# Nanobody edits against an SseB family protein

A tryptophan on a β-strand, set among aliphatic side chains and bordered by loops carrying prolines and charged residues, marks the site examined here. The target is an SseB family protein from Streptacidiphilus, possibly a single domain of it, and the binder is a 113-residue nanobody. All structures and binding outcomes here come from computation, not experiment.

Target sequence: MYAGRTAPGCLMDTFRRAVLLCPTEDREPLAVDDRGITWLLAFTTPAALARWAVARGDGAAPWEFARIDGARLLDVAAPEAGSPCGVAVDVGSDRPLLLPPVRGIVPDRVAVDEKNGAIAARRRVGL

Starting nanobody: QVQLQESGGGLVQPGGSLRLSCAASGTLSDIYGIGWYRQAPGKERELVASIILSEFIFYAESVEGRFTISRDNVKNTLYLQMNSLKPEDTAMYYCRDYDSGSWGQGTQVTVSS

Computed backbone of the complex, before any changes:
């Protein structure tokens, strides 16, 4: 029963200090919309970014990207999206992480579960 | 609470094909990602294939080109088409909902030599 040994708070602290590679178009961070949620794309390594680009069929073209720390993604970029917004990390890899726009992940004022409390803040992908 | 039920496993000869299904009790759209894992006896559970946000697909190197993951949002079902099966594909296969962290109970795939 050790699969959940890393508490969500420890994972969140590690992510918030990490510097992510965020592909951009027209100087804006690239995002995907899925069923009313905007997902900012972020990659932990250049290899992860490249794998994503290849899977799109764009692997030969250079991608512009910004280096943005996780805290800034969650506290600034996601709230400025104008819609519910989370962060999707390392999509197209064997260890993706989805950080939904819920309490404990994004500021409460932009969380989609503001009235529902901490239960939704424990959502995770790829552990 | 999402509940997952795998089906479609069985006994098949090398080179054969199977299609696994994973039926979800909740909407798969509340699931931001879902994947197939497998566990052979005495080994750790490993990721086989996943779909994230309806479009980002990953395959383990050992199955790429042979397995195809897909989902049907109308039927709320995830599929794994397995072709060119090999004895090393023998395992219990599980689907996992990444949003809730829930696992199905598994379906056995046995590729007999």
């Amino acid at each position: 029963m050790y699969a959940g040994r890393t508490a969500p708070g420890c994972l969140m602290d590690t992510f918030r200090r990490a510097v992510l590679l965020c592909p951009t178009e027209d100087r804006e961070p690239l995002a995907v919309d899925d069923r009313g949620i905007t997902w900012l794309l972020a990659f932990t390594t250049p290899a992860a970014l490249a794998r994503w680009a290849v899977a799109r069929g764009d692997g030969a073209a250079p991608w512009e990207f910004a280096r943005i720390d996780g805290a800034r993604l969650l506290d600034v970029a996601a709230p400025e999206a104008g819609s519910p917004c989370g962060v999707a990390v390392d999509v197209g890899s064997d260890r993706p992480l989805l950080l939904p726009p819920v309490r404990g992940i994004v500021p409460d004022r932009v969380a989609v579960d503001e009235k529902n409390g901490a239960i939704a803040a424990r959502r995770r992908v790829g552990l | 609470q999402v509940q997952l039920q795998e089906s479609g496993g069985g006994l098949v000869q090398p080179g054969g094909s199977l299609r696994l299904s994973c039926a979800a009790s909740g909407t798969l759209s509340d699931i931001y990602g879902i994947g197939w894992y497998r566990q052979a006896p005495g080994k750790e559970r490993e990721l086989v294939a996943s779909i994230i946000l309806s479009e980002f697909i990953f395959y383990a190197e050992s199955v790429e080109g042979r397995f195809t993951i897909s989902r049907d949002n109308v039927k709320n079902t995830l599929y794994l088409q397995m072709n060119s099966l090999k004895p090393e594909d023998t395992a219990m296969y599980y689907c996992r909902d990444y949003d809730s962290g829930s696992w199905g109970q598994g379906t056995q795939v046995t590729v007999s030599s």

Numbering is sequential along each chain and follows no antibody scheme. Every candidate is made from the current lead, initially the starting nanobody, and compared with it.

## CDR1 and CDR2 around target Trp39

The first candidate carries Tyr32→Gln in CDR1, where the tyrosine rests against target Ile37 and Trp39. The edit is predicted to be harmful. No reliable binding arrangement emerges, which suggests that a flexible amide is a poor substitute for a ring on this nonpolar surface.

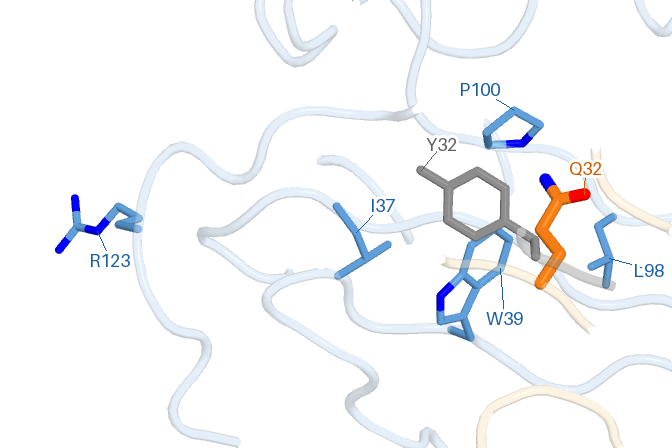
Tyr32→Gln near target Ile37 and Trp39, with the old side chain in gray, the new one in orange and target residues in blue. Each close-up shows one of several predicted models, with close polar atoms joined by dashes; the text counts only contacts that most of the models share.

Ser29→Asp/Ser54→Leu changes two serines near target Arg35: the first grazes it, and the second hydrogen-bonds to it. The modelled interaction gets weaker, and the nanobody's placement becomes uncertain. Leucine cannot make that side-chain hydrogen bond, but either edit could be responsible.

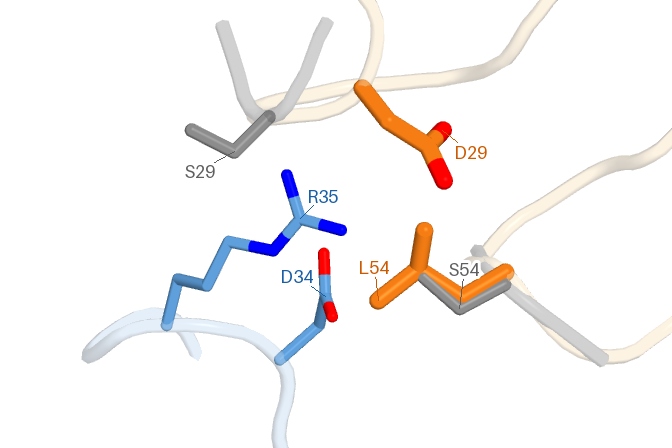
Ser29→Asp/Ser54→Leu overlaid on the lead's pose, beside target Asp34 and Arg35.

Leu53→Val shortens a CDR2 side chain lying against target Asp34 and Trp39. The predicted effect is negative, with no dependable model of the complex. Valine is still nonpolar, so the likely problem is its shorter reach or its branching next to the backbone.

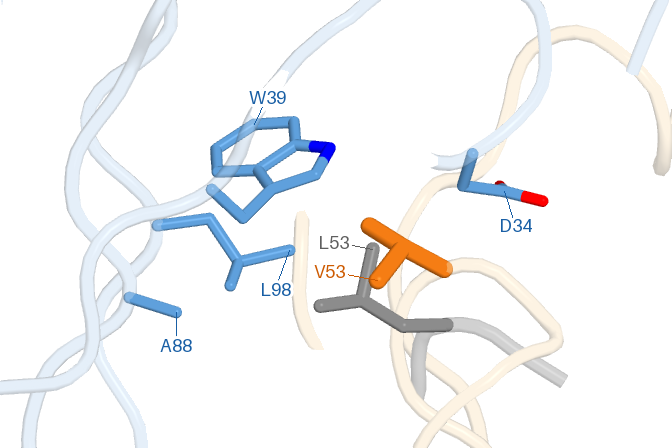
Leu53→Val near target Asp34, Trp39 and Leu98.

Tyr32→Asn/Ile52→Pro replaces both the ring on target Ile37 and Trp39 and the isoleucine that meets target Pro96 and Leu98. This pair is predicted to be harmful and leaves the binding mode unresolved. Asparagine gives up nonpolar surface and proline may distort CDR2, though their effects cannot be separated.

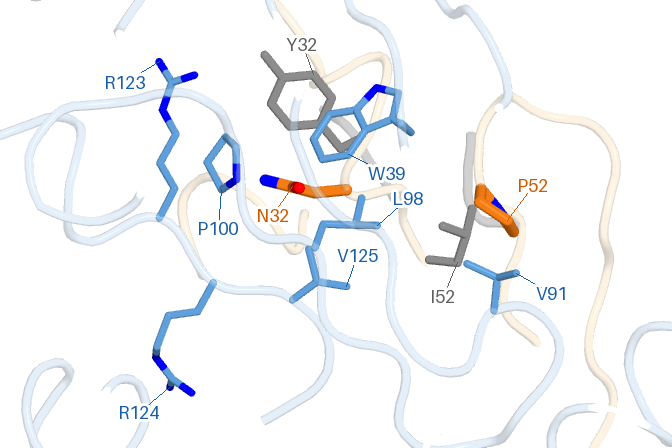
Tyr32→Asn/Ile52→Pro superimposed on the lead's pose, with target Trp39, Val91 and Leu98.

## The CDR2 flank

In Glu55→Arg/Phe58→Tyr, the original glutamate only brushes target Val32, while the phenylalanine lies along the target loop of Gly92, Ser93 and Asp94. The modelled interaction gets stronger, and this candidate becomes the current lead. Arg55 settles against target Val32, Tyr58 keeps the loop contacts, and a shift in pose brings binder Tyr32 to target Ile119. Arginine's longer chain may cover the valine better, and a hydroxyl may suit the polar loop, but neither edit is tested alone.

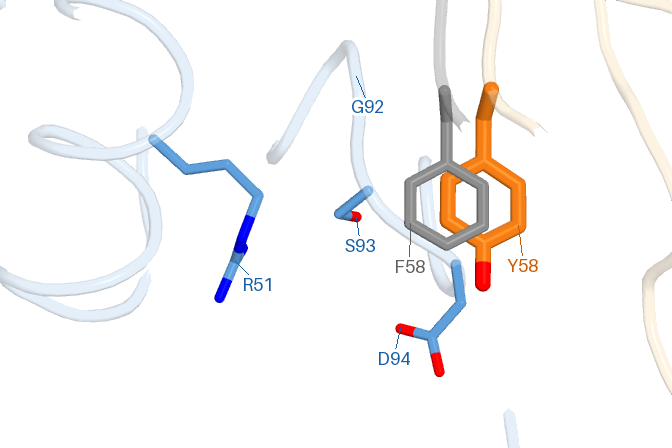
Phe58→Tyr beside target Gly92, Ser93 and Asp94.

Ile52→Phe/Ile57→Thr alters one isoleucine that contacts target Pro96 and Leu98 and another with no lasting target contact. The predicted effect is strongly negative. The nanobody cannot be placed with confidence, plausibly because the ring crowds position 52, although threonine could also disturb the loop.

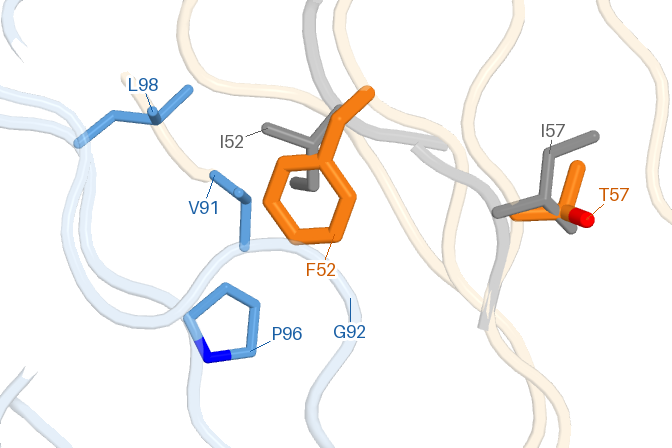
Ile52→Phe/Ile57→Thr overlaid on the lead's pose, near target Val91, Pro96 and Leu98.

## CDR1 and the target's Arg35 loop

Ile31→Phe/Tyr98→Phe pairs a CDR1 position whose backbone hydrogen-bonds to target Arg35 with a CDR3 ring that touches target Pro96. Together the edits are predicted to be helpful, and both enter the current lead. Phe31 retains the backbone bond, and Phe98 reaches target Leu98 as well as Pro96. As the pose adjusts, binder Asp30 gains a backbone hydrogen bond to target Arg35 and a salt bridge with Arg122. Binder Ile52 picks up target Val91, and binder Tyr32 leaves target Ile119. Losing the hydroxyl may help ring 98 sit on a nonpolar patch, but the gain belongs to the pair.

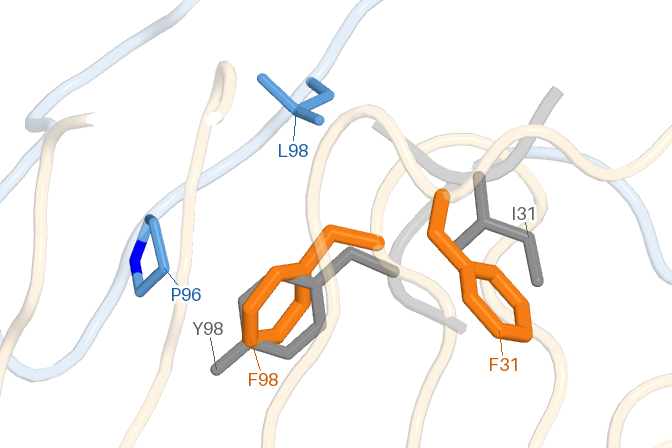
Ile31→Phe/Tyr98→Phe, shown with target Pro96 and Leu98.

Asp30→Tyr replaces the aspartate that now engages target Arg35 and Arg122. The modelled interaction gets weaker. The tyrosine merely skims Arg35, with neither the backbone bond nor the salt bridge, so a small acidic residue appears better matched to this basic edge.

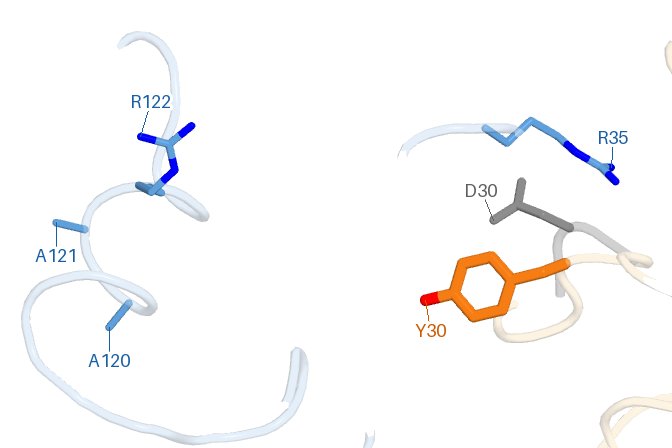
Asp30→Tyr near target Arg35 and Arg122.

Tyr32→Val/Gly33→Ile changes neighbouring CDR1 residues. In the current lead, the tyrosine contacts target Asp34, Arg35, Ile37 and Trp39 and hydrogen-bonds to the Arg35 backbone, while the glycine just reaches target Leu98. The predicted effect is negative. Both new side chains meet target Leu98 in a shifted pose, but the Asp30 salt bridge and the contact of binder Phe98 with target Pro96 disappear. Binder Ser29 gains a backbone bond to target Arg35, and binder Arg71 moves away from that like charge. These gains apparently fail to make up for the lost contacts.

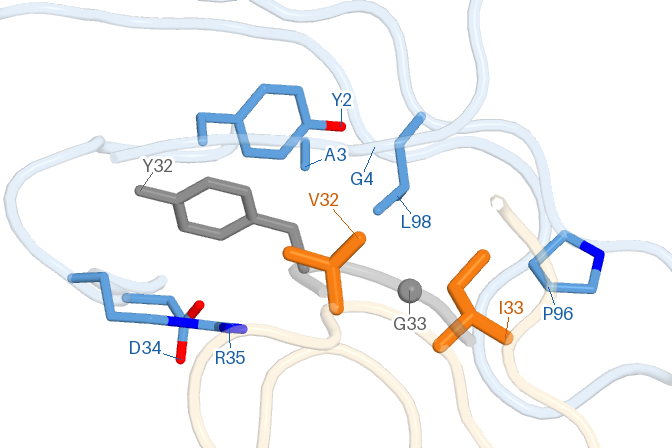
Tyr32→Val/Gly33→Ile with target Asp34, Arg35, Pro96 and Leu98.

## CDR2 across the target's strands and loops

Tyr58→Arg exchanges the ring along target Gly92, Ser93 and Asp94 for a positively charged chain. It is predicted to be very harmful, and no credible pose remains. Although arginine could in principle pair with Asp94, the loop seems to prefer a flat aromatic face.

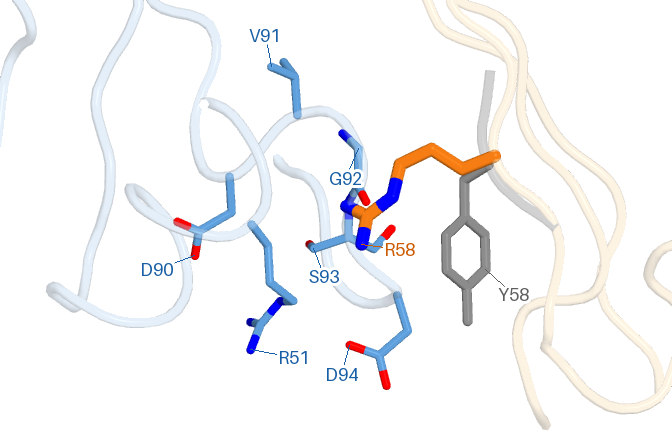
Tyr58→Arg superimposed on the lead's pose, near target Arg51, Gly92, Ser93 and Asp94.

Tyr58→Val puts a small nonpolar residue against the same target loop. The modelled interaction gets much weaker, again without a well-defined complex. Since phenylalanine and tyrosine both hold these contacts, ring shape probably matters more than hydrophobicity alone.

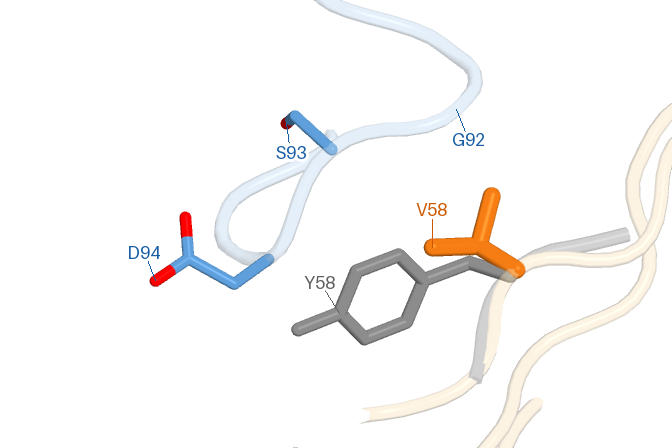
Tyr58→Val overlaid on the lead's pose, beside target Gly92, Ser93 and Asp94.

Phe56→Ile/Ser100→Glu replaces a ring nestled among target Val32, Leu41, Trp52 and Val91, along with a CDR3 serine that grazes target Gly4, Arg5 and Thr6. The predicted effect is large and negative. Ile56 keeps only target Val91, and Glu100 finds no steady partner. The pose moves, binder Asp30 and Tyr32 lose their hydrogen bonds to target Arg35, and the tyrosine trades target Asp34 for Leu98. An underfilled pocket at position 56 is a likely cause, though the glutamate may contribute.

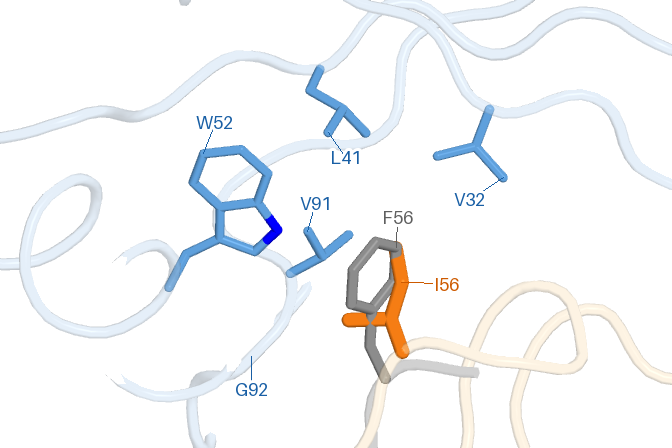
Phe56→Ile among target Val32, Leu41, Trp52 and Val91.

Leu53→Tyr enlarges a side chain that now sits against target Val32, Asp34 and Trp39. The edit is predicted to be strongly harmful, leaving the docking uncertain. Taken with the valine result, this suggests a space fitted closely to leucine.

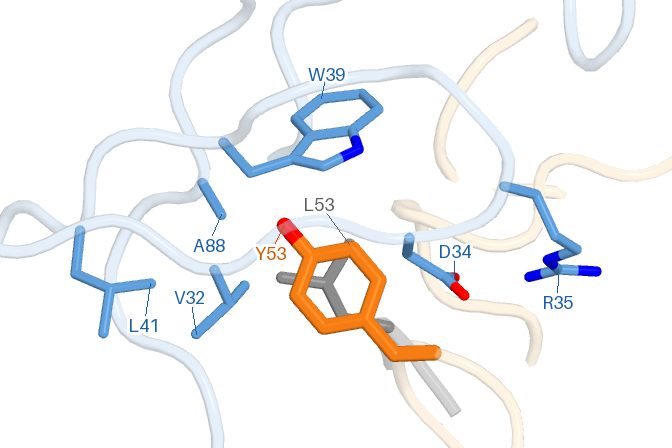
Leu53→Tyr superimposed on the lead's pose, with target Val32, Asp34, Trp39 and Leu41.

Arg55→Ser truncates a residue that leans on target Val32 and hydrogen-bonds to the backbone of target Asp33. The modelled interaction gets weaker. Serine makes no persistent contact, and in the altered pose binder Tyr32 and Leu53 touch target Leu98. The Asp30 salt bridge is lost, as are the tyrosine's links to target Asp34 and the Arg35 backbone. Arginine's reach therefore seems to help position the neighbouring CDR1 too.

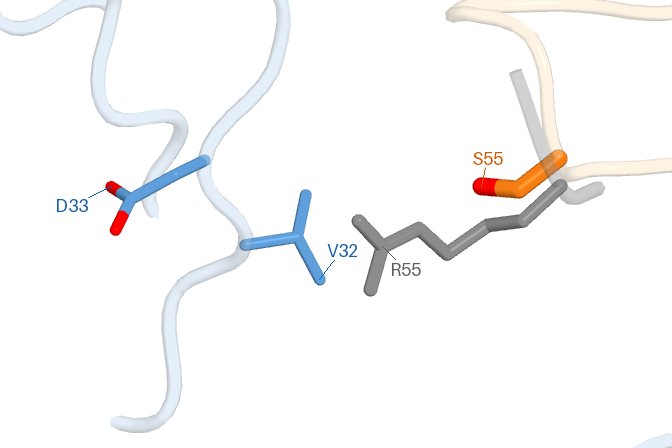
Arg55→Ser beside target Val32 and Asp33.

Leu53→Gly/Ser100→Thr removes the side chain on target Val32, Asp34 and Trp39 and modifies the serine near the target's N-terminus. The predicted effect is sharply negative, with no trustworthy binding geometry. An empty space at position 53 would fit the earlier results there, but the threonine is not tested separately.

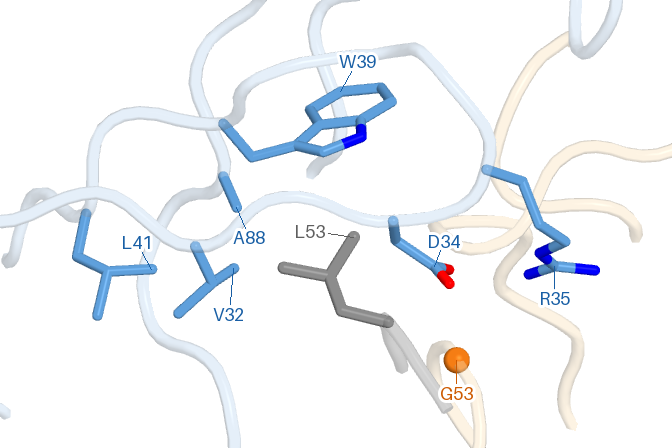
Leu53→Gly overlaid on the lead's pose, near target Val32, Asp34 and Trp39.

Phe56→Leu changes only the ring in the pocket of target Val32, Leu41, Trp52 and Val91. It is predicted to be very harmful, and the complex is no longer reliably modelled. Like isoleucine, leucine is nonpolar but smaller and not flat, so this pocket appears to need an aromatic ring.

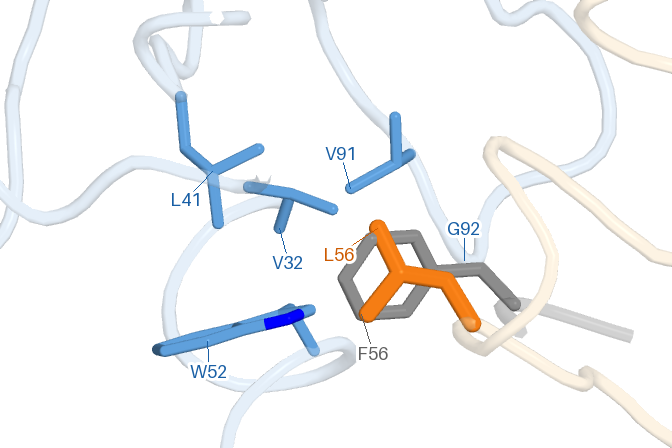
Phe56→Leu with target Val32, Leu41, Trp52 and Val91.

## CDR3 and the neighbouring loops

Asp99→Trp replaces a CDR3 aspartate that makes only glancing contact with target Arg5, Thr6, Leu98 and Pro100. The modelled interaction gets much stronger, making this candidate the current lead. The indole lies against target Ile37, Trp39, Pro100, Pro101 and Val102, while a shift in pose takes binder Ile52 off target Val91. The benefit probably comes from covering a nonpolar patch that the small, charged aspartate leaves largely unused.

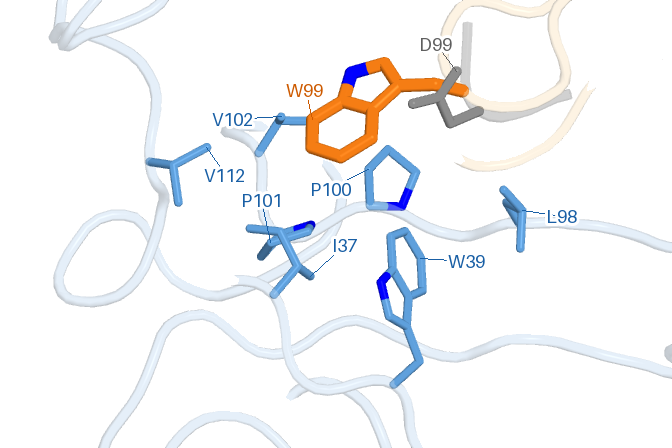
Asp99→Trp among target Ile37, Trp39, Pro100, Pro101 and Val102.

Tyr32→Gly strips away the ring that contacts target Asp34, Arg35, Ile37 and Trp39 and hydrogen-bonds to the Arg35 backbone. The predicted effect is strongly negative. Glycine only skims the surface, and binder Phe31 moves onto target Ile37, Trp39 and Pro100. In this arrangement, binder Asp30 and Phe31 lose their backbone bonds to target Arg35, and framework Leu47 leaves target Pro96. The neighbouring ring seems to fill some of the vacancy at the expense of the CDR1 hydrogen bonds.

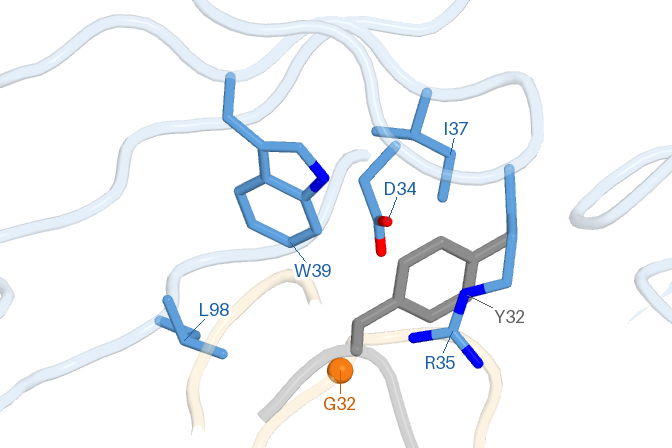
Tyr32→Gly near target Asp34, Arg35, Ile37 and Trp39.

Ile52→Met/Phe98→Ile changes two residues that share target Pro96, with the phenylalanine also touching target Leu98. The modelled interaction gets much weaker. Met52 spreads across target Val91, Pro96 and Leu98, but Ile98 retains only Leu98, and binder Trp99 loses target Pro101 and Val102. The ring at 98 may help seat the adjacent tryptophan, although the methionine could be responsible instead.

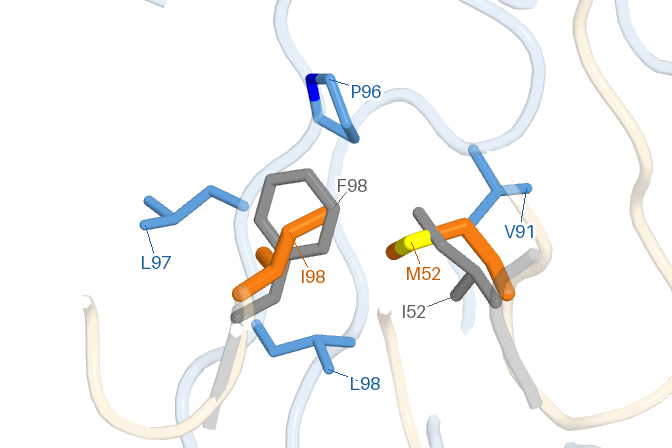
Ile52→Met/Phe98→Ile with target Val91, Pro96 and Leu98.

## The interface as a whole

The best design overall carries Ile31→Phe/Glu55→Arg/Phe58→Tyr/Tyr98→Phe/Asp99→Trp. Its predicted binding is far stronger than that of the starting nanobody, and its interface is modelled with confidence.

Final nanobody: QVQLQESGGGLVQPGGSLRLSCAASGTLSDFYGIGWYRQAPGKERELVASIILSRFIYYAESVEGRFTISRDNVKNTLYLQMNSLKPEDTAMYYCRDFWSGSWGQGTQVTVSS

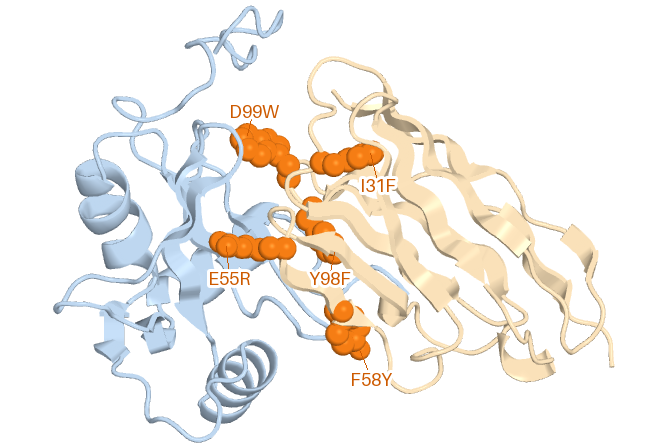
The final complex, with the target in pale blue, the binder in pale orange and side chains that differ from the start as orange spheres.

The predictions favor a binder that surrounds target Trp39 with well-fitted, largely nonpolar side chains. These are tyrosine at 32, which also bonds to the target Arg35 backbone, leucine at 53, and tryptophan at 99, which extends onto target Pro100, Pro101 and Val102. They also favor phenylalanine at 56 against target Val32, Leu41 and Val91, and an aromatic ring at 58 along target Gly92 to Asp94. Binder Ile52 and Phe98 cover target Pro96, though the evidence for each comes only from paired edits.

At the rim, the predictions prefer a long arginine to serine at 55, and aspartate to tyrosine at 30. The backbones of binder residues 30 and 31 hydrogen-bond to target Arg35. In the final model, target Arg122 bonds to the backbone of binder Thr27 and the Asp30 salt bridge is not among the steady contacts, so that bridge should not be assumed essential.

The changes to avoid, by these predictions, are replacing the rings at 32, 56 or 58 with non-aromatic residues, making position 53 smaller or bulkier, and accepting new local contacts that cost the hydrogen bonds to target Arg35 or the seating of binder Trp99.